Designing a minibinder for a mixed-charge face of a DUF4274 protein

How does a small protein hold a surface that is acidic in one place, basic in another and greasy in between? That is the problem posed by the target, a DUF4274 domain-containing protein from Alphaproteobacteria, and a 91-residue helical minibinder has to solve it. Here are the two sequences.

Target: MDLDTLSDDIELSLNEYEALLNKAAVGSGLSWGIAEDAAACGAWFMSFGVNEIDTWIEHLHDKRFWIDYCKKIDQPSSNKLSDIFDLAALVYVKPEKKVQVNNYEWTGEELIIDGYKQTPSFRACLSEKQFKTLNKYAYKTYAPATDESRLSGAGAGLSDND

Starting binder: MSELEFVPERYRPVAEFLMAEFPGMSPEEVARKLREIYDKAPPKLRKAALRRFLRIMVRELKKKEPSIAEKLRKYLEERGLNDLIEEFLEV

Predicted complex (target, then binder):
């Protein structure tokens, strides 16, 4: 097992991470409001240690997925929740509601997976590959002159990305 | 002070249209509902809550009054607001 790969991880605050996801989603072709909803989804996963970042990135190739996700946010239903994305949509708009989806349980403040309480996190750790992939998408939103150092830390959760 | 000053500027064209055109609600009723949504939401989530409510209203228009929803599409097209068309009429 190559533990040195883990030592190269990129650490971001959750706000920096959400901003990067937002920019990546816009760069992939999502409209700004859809991109904000998608970024909030990814930030929620990371905040509870749910390892769905690669799946989140894969869905950037499928605008229909994120359009349907927004429809779930608009009209959340606890009766037809089939996966963690359905749970994220419900929690996004009704965070106080207790709900169970398959092996996931949301208590109104804690996420439980297979009976094990997930530990909240205020930091996002990305592999170098994940970080480079997200930045590749994010740079598509800029004018021809791009500032990569600006993305790596400049938006530390304090700026409005509208 | 604008009645919609609390609404993010990019969403105001949709909110203004709905104030003027949403069936069964006066402009004041629409603005009051938007303010209520804004005030009840945690500050970080206010933009998303307003966006969601506006999408729900437009979806109701599309379902119940398709001719008014088409008027909204033309209104946004005339203003070059293609991102709002996708966000509100295709979601």
């Amino acid at each position: 097992m190559d533990l040195d790969t883990l030592s190269d991880d990129i650490e971001l605050s959750l706000n920096e991470y959400e901003a990067l996801l937002n920019k990546a989603a816009v760069g992939s072709g999502l409209s700004w409001g859809i991109a904000e909803d998608a970024a909030a989804c990814g930030a929620w996963f990371m905040s509870f240690g749910v390892n769905e970042i690669d799946t989140w990135i894969e869905h950037l190739h499928d605008k229909r997925f994120w359009i349907d996700y927004c429809k779930k946010i608009d009209q959340p239903s606890s009766n037809k929740l089939s996966d963690i994305f359905d749970l994220a949509a419900l929690v996004y708009v009704k965070p106080e509601k207790k709900v169970q989806v398959n092996n996931y349980e949301w208590t109104g403040e804690e996420l439980i997976i297979d009976g094990y309480k997930q530990t909240p996190s205020f930091r996002a750790c990305l592999s170098e590959k994940q970080f480079k992939t997200l930045n590749k998408y994010a740079y598509k939103t800029y004018a021809p002159a791009t500032d990569e150092s600006r993305l790596s830390g400049a938006g530390a959760g304090l700026s409005d990305n509208d | 002070m604008s009645e919609l000053e609390f609404v993010p500027e990019r969403y105001r064209p949709v909110a203004e249209f709905l104030m003027a055109e949403f069936p069964g609600m006066s402009p004041e009723e629409v603005a009051r509902k938007l303010r209520e949504i804004y005030d009840k939401a945690p500050p970080k989530l206010r933009k998303a809550a307003l966006r969601r409510f506006l999408r729900i209203m437009v979806r109701e228009l599309k379902k119940k009054e398709p001719s008014i929803a088409e008027k909204l599409r033309k209104y946004l097209e005339e203003r070059g607001l293609n991102d709002l068309i996708e966000e509100f009429l295709e979601v």

On the target, E36, D37 and D74 carry negative charge, while K63 and K71 carry positive charge. Among them lie W32, I34, I67, C70, Y92 and V93, which offer aromatic or nonpolar surface, and G33, whose backbone is open to hydrogen bonds. The starting binder meets the acids with a row of basic residues on its helix 3: K47, R51, R55 and R59. Its helix 5 brings acids instead, with E86 at target K63 and E87 at target G33. At the C-terminal end, V91 rests on I34, C70 and K71.

Everything here is computed, not measured: the structures are predicted, and a model that scores those predicted interfaces supplies every change in binding. Each mutant is compared with the incumbent, the best design so far.

1. Binder residue E87 sits in helix 5. What happens if its charge is removed but its length is kept, with E87Q? Predicted affinity is far lower, and the incumbent stays. In the incumbent, the E87 side chain hydrogen-bonds to the backbone of target G33 and packs against that residue. The model finds no reliable placement for the mutant, so its new contacts cannot be read. Since glutamine is close to glutamate in size, the lost negative charge is the likelier cause.

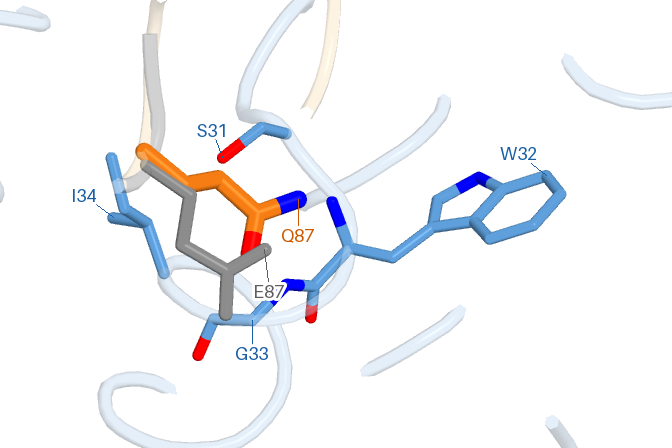
Binder mutation E87Q, with the old side chain in gray, the new one in orange and target residues S31, W32, G33 and I34 in blue. Throughout, dashed lines are the polar contacts of just the one model drawn; some don't hold up in repeat predictions, and the text doesn't count them.

2. What if position 87 takes an aromatic ring while helix 1 also changes, in the double mutant R10L, E87Y? This mutant comes out far behind in the prediction, and neither mutation is kept. R10 had been lying against target W32, and E87 had been holding G33. With no dependable pose for the mutant, the fate of both contacts is unknown. Each mutation removes a charge, which may hurt, but the pair cannot show which one matters more.

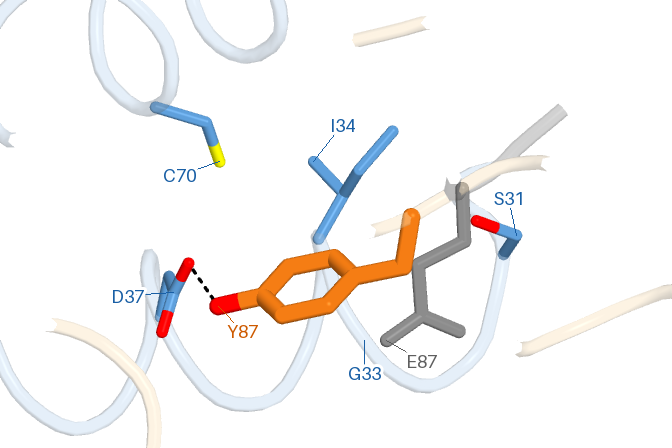
Binder mutation E87Y, drawn with target residues S31, G33, I34, D37 and C70.

3. R51 lies in the middle of helix 3. How much rests on its side chain, if R51A trims it to a methyl group? The mutation is expected to reduce affinity sharply, so R51 stays. In the incumbent it forms salt bridges with target E36 and D37, hydrogen-bonds to the backbone of G33, and packs on G33 and E36. Alanine has neither the charge nor the reach to replace any of this, a plausible reason for the loss, though the mutant's own pose is too uncertain to inspect.

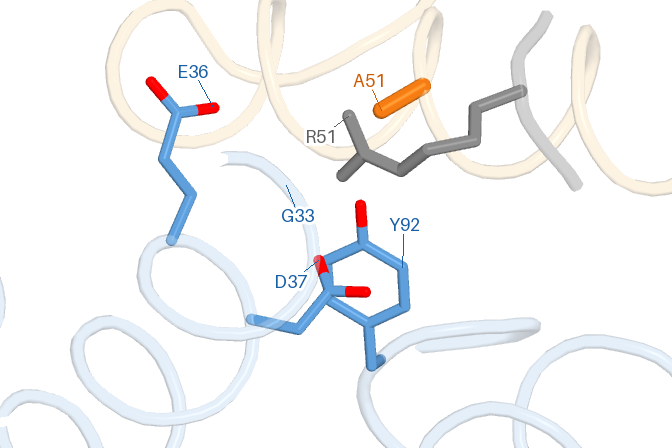
Binder mutation R51A, beside target residues G33, E36, D37 and Y92.

4. V91 is the binder's last residue, in a loop. Would a larger nonpolar side chain, V91F, serve it better? The prediction puts the mutant far below the incumbent, and valine remains. V91 touches target I34, C70 and the K71 side chain. Phenylalanine is also nonpolar, so greasiness alone does not account for the result; its bulk may be too much for this spot. No trustworthy pose is available to test that idea.

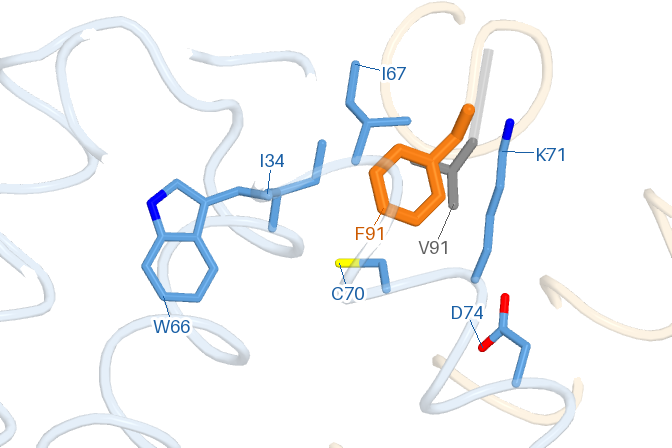
Binder mutation V91F, with target residues I34, W66, I67, C70, K71 and D74.

5. Back to position 87. What if the acid stays but loses one carbon, with E87D? Predicted affinity is higher, and D87 enters the incumbent. The side chain still hydrogen-bonds to the backbone of target G33 and packs on it, and it now also reaches the backbone of I34 and hydrogen-bonds to S31. Nearby, D83 gains packing on W32 and E86 on S31. The shorter acid apparently keeps the useful charge while fitting this polar stretch more closely.

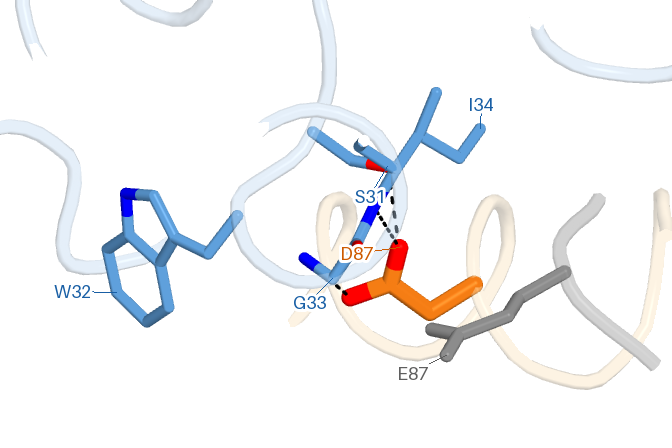
Binder mutation E87D, near target residues S31, W32, G33 and I34.

6. A48 is a small residue on helix 3. Can the binder gain by filling the space around it with an aromatic ring, A48F? The mutant is expected to bind far more weakly, and A48 stays. Alanine packs against target Y92 in the incumbent. One might hope for ring against ring, but the model offers no firm pose for F48. The likeliest inference is one of size: the ring is much larger than the methyl group it replaces.

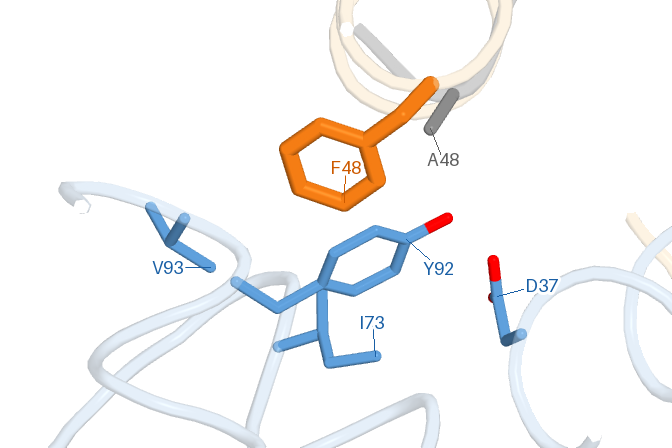
Binder mutation A48F, facing target residues D37, I73, Y92 and V93.

7. Suppose one basic residue is exchanged for another on helix 3 while an acid on helix 5 becomes histidine: R52K with E86H. What follows? A large drop in predicted affinity, and both mutations are discarded. R52 hydrogen-bonds to the backbone of target I73 and D74 and packs on both, while E86 forms a salt bridge with K63 and touches S31 and K63. Losing the acid opposite K63 could well be costly, but the mutant's pose is unclear and the two effects cannot be separated.

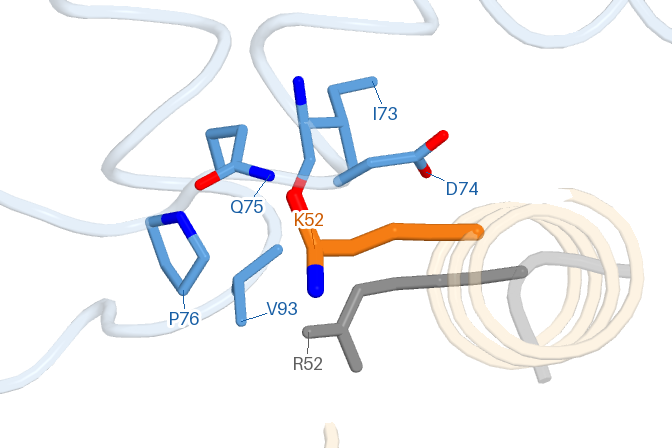
Binder mutation R52K, shown with target residues I73, D74, Q75, P76 and V93.

8. K47, also on helix 3, already carries a positive charge. Does the kind of charged group matter, if K47R changes it? Here the mutant comes out ahead in the prediction, and R47 joins D87 in the incumbent. Both the old and the new side chain form a salt bridge with target E36, so that contact alone does not explain the gain. R51 also now packs on E36. Arginine's larger charged group may simply suit this acidic spot better.

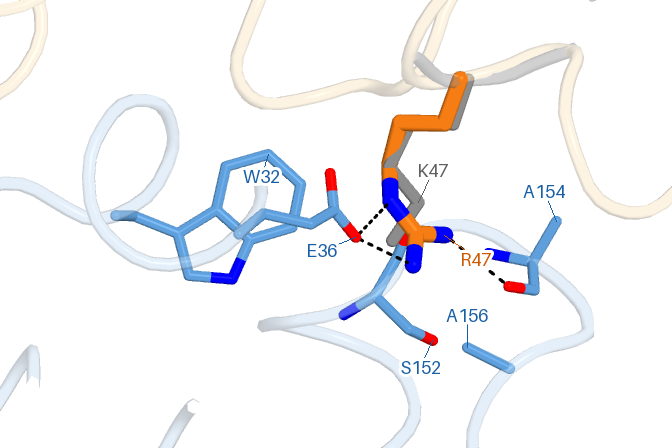
Binder mutation K47R, among target residues W32, E36, S152, A154 and A156.

9. And if that same position gives up its charge for a small polar group, R47T? Predicted affinity is lower, by a plain margin but not a drastic one, and R47 stays. The salt bridge with target E36 disappears, and T47 makes only slight contact there. Some compensation appears elsewhere, as R10 forms a salt bridge with E36 and E86 packs on K63. The lost charge at position 47 probably outweighs these gains.

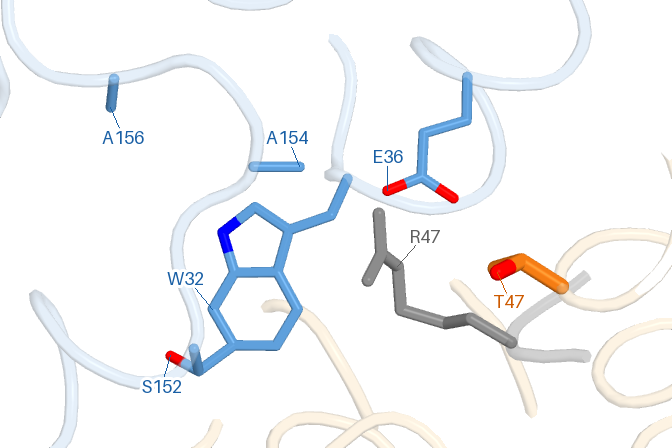
Binder mutation R47T, with target residues W32, E36, S152, A154 and A156.

10. Toward the end of helix 3 lies R59. What does a nonpolar, uncharged side chain do there, in R59V? It is expected to reduce affinity greatly, so the incumbent is unchanged. R59 packs on target D74 and forms a salt bridge with it. V59 does neither, grazing Q75 instead, and the whole binder settles into a shifted pose. Valine cannot pair with an acid, which probably accounts for part of the loss.

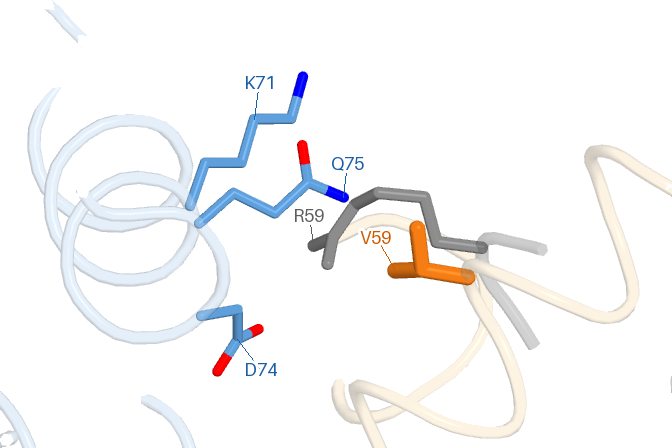
Binder mutation R59V, close to target residues K71, D74 and Q75.

11. Position 47 once more: what if almost nothing is left of the side chain, with R47A? The prediction falls a long way, and R47 is kept. A47 has no lasting contact with the target. R10 again forms a salt bridge with E36, and Y11 hydrogen-bonds to the same residue, yet the mutant still trails badly. Loss of the positive charge fits both this result and that of R47T, though the contacts do not say why alanine should fare so much worse than threonine.

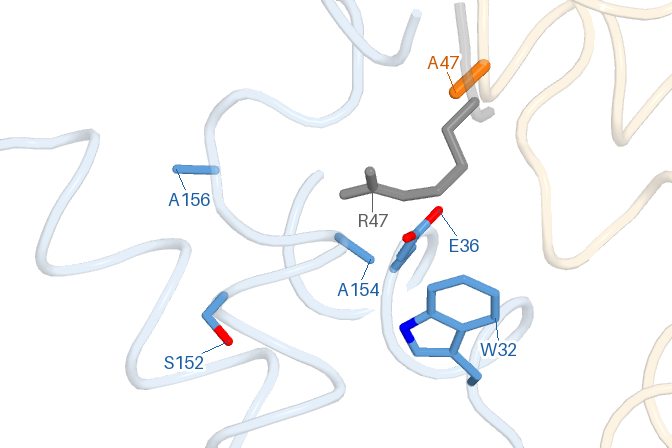
Binder mutation R47A, with target residues W32, E36, S152, A154 and A156.

12. Could a side chain between alanine and arginine in size serve at position 51, as in R51H? Far lower affinity is predicted, and R51 remains. The incumbent's arginine packs on target G33 and E36 and forms salt bridges with E36 and D37. Histidine is shorter and is mostly uncharged near neutral pH, so it is a doubtful partner for two acids. The model settles on no pose that would show what H51 actually does.

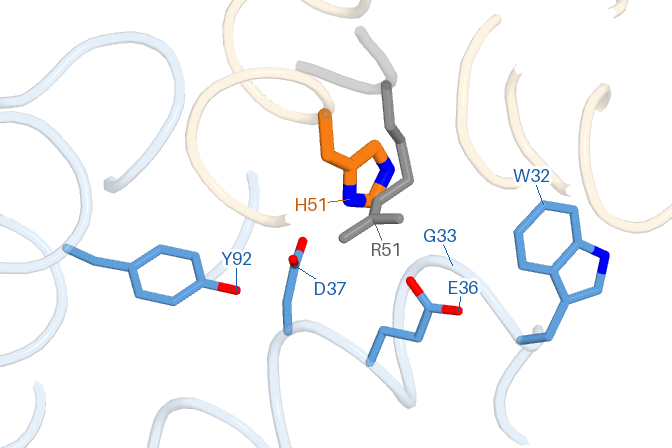
Binder mutation R51H, with target residues W32, G33, E36, D37 and Y92.

13. D87 now makes several hydrogen bonds. Is a small polar group enough to do its work, with D87S? The mutant falls far behind the incumbent in the prediction, and D87 stays. S87 retains the hydrogen bonds to target S31 and to the G33 backbone, but loses the one to the I34 backbone and the packing on G33. Y11 gains a hydrogen bond to E36. As with E87Q, the negative charge is gone, and that is the plausible common thread.

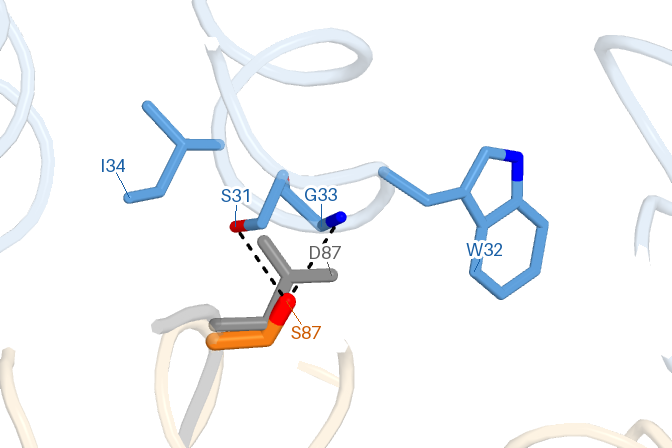
Binder mutation D87S, near target residues S31, W32, G33 and I34.

14. What if a tyrosine in helix 1 loses its hydroxyl while a nonpolar residue on helix 3 becomes basic: Y11F with I56R? Predicted affinity drops steeply, and neither mutation is carried forward. Y11 packs on target W32, whereas I56 only brushes D74. The mutant has no well-defined pose, so the contacts do not explain the result, and nothing shows which mutation is responsible.

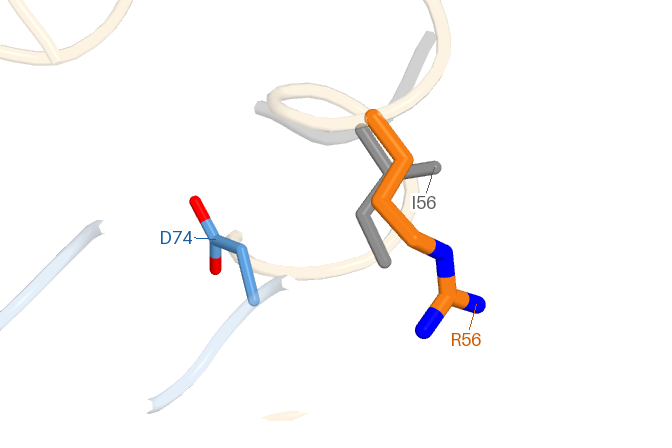
Binder mutation I56R, opposite target residue D74.

15. Keep position 56 nonpolar but reshape it, and neutralize the acid on helix 5: how does I56L with E86H fare? Much lower affinity is predicted, and the incumbent holds. L56 actually packs on target D74, more contact than I56 makes. H86, however, loses the salt bridge to K63 and only skims S31 and I34. The lost charge pairing is a reasonable suspect, though the two mutations were made together.

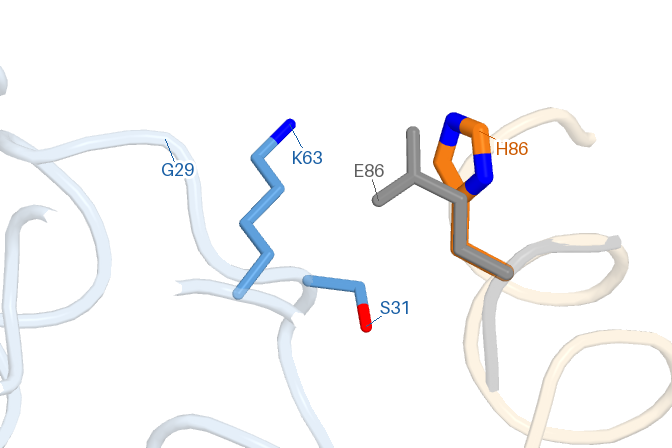
Binder mutation E86H, with target residues G29, S31 and K63.

16. Finally, what do two new arginines on helix 3 bring, in L45R with I56R? The double mutant is expected to enhance affinity, and both mutations are adopted. L45 had no lasting contact with the target; R45 hydrogen-bonds to the backbone of Y92. R56 makes no steady contact, while R59 gains packing on Q75 and the pose shifts. The new hydrogen bond may help, but the pair does not prove that R45 earns the gain, or that R56 contributes nothing.

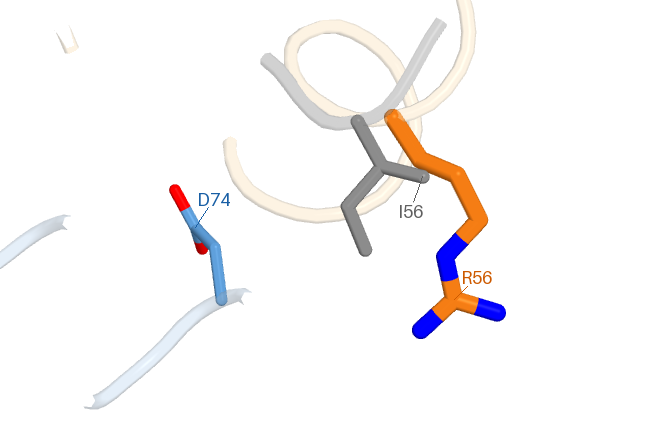
Binder mutation I56R, opposite target residue D74.

The last incumbent is therefore the best design overall. It differs from the starting binder by L45R, K47R, I56R and E87D, and its predicted affinity is far higher.

Final binder: MSELEFVPERYRPVAEFLMAEFPGMSPEEVARKLREIYDKAPPKRRRAALRRFLRRMVRELKKKEPSIAEKLRKYLEERGLNDLIEDFLEV

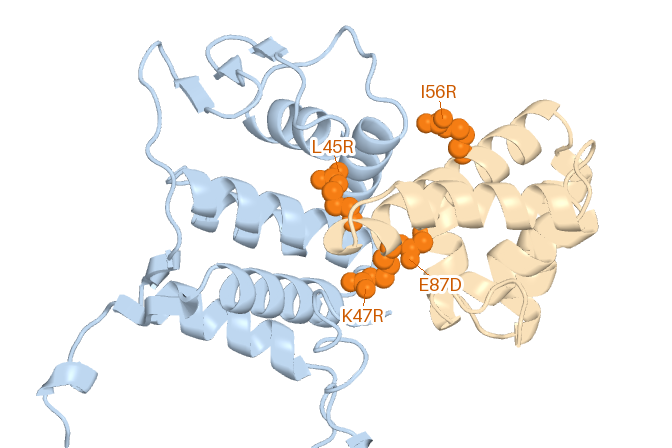
The whole final complex, with the target in pale blue, the binder in pale orange, and the side chains that differ from the start as orange spheres.

What, then, does this target want from a binder? Along helix 3, the predictions favor long, positively charged side chains facing its acids. R47 meets E36, R51 meets E36 and D37, and R59 meets D74. At 47, arginine is preferred to lysine, and both uncharged replacements lose ground; at 51, alanine and histidine both fail badly; at 59, valine does too. R55 bridges D37 and D74 in the final model, but no mutation tests it. R45 looks useful for reaching the Y92 backbone, with the caution that it arrived together with R56.

Helix 5 calls for the opposite charge. Position 87 favors a short acid: aspartate is predicted to beat glutamate, while glutamine and serine, each tested alone, fall far behind. An acid at 86, opposite K63, also seems worth keeping, although histidine was tried there only alongside other mutations.

Where the binder sits close to nonpolar surface, size appears to matter. The predictions favor small A48 beside Y92 and compact V91 against I34 and C70, and phenylalanine does poorly at both. R10 and Y11 near W32, and R52 near I73, are best left alone until single mutations test them. What the predictions advise against is removing charge where an acid or a lysine waits across the interface, and adding bulk where the fit is already close.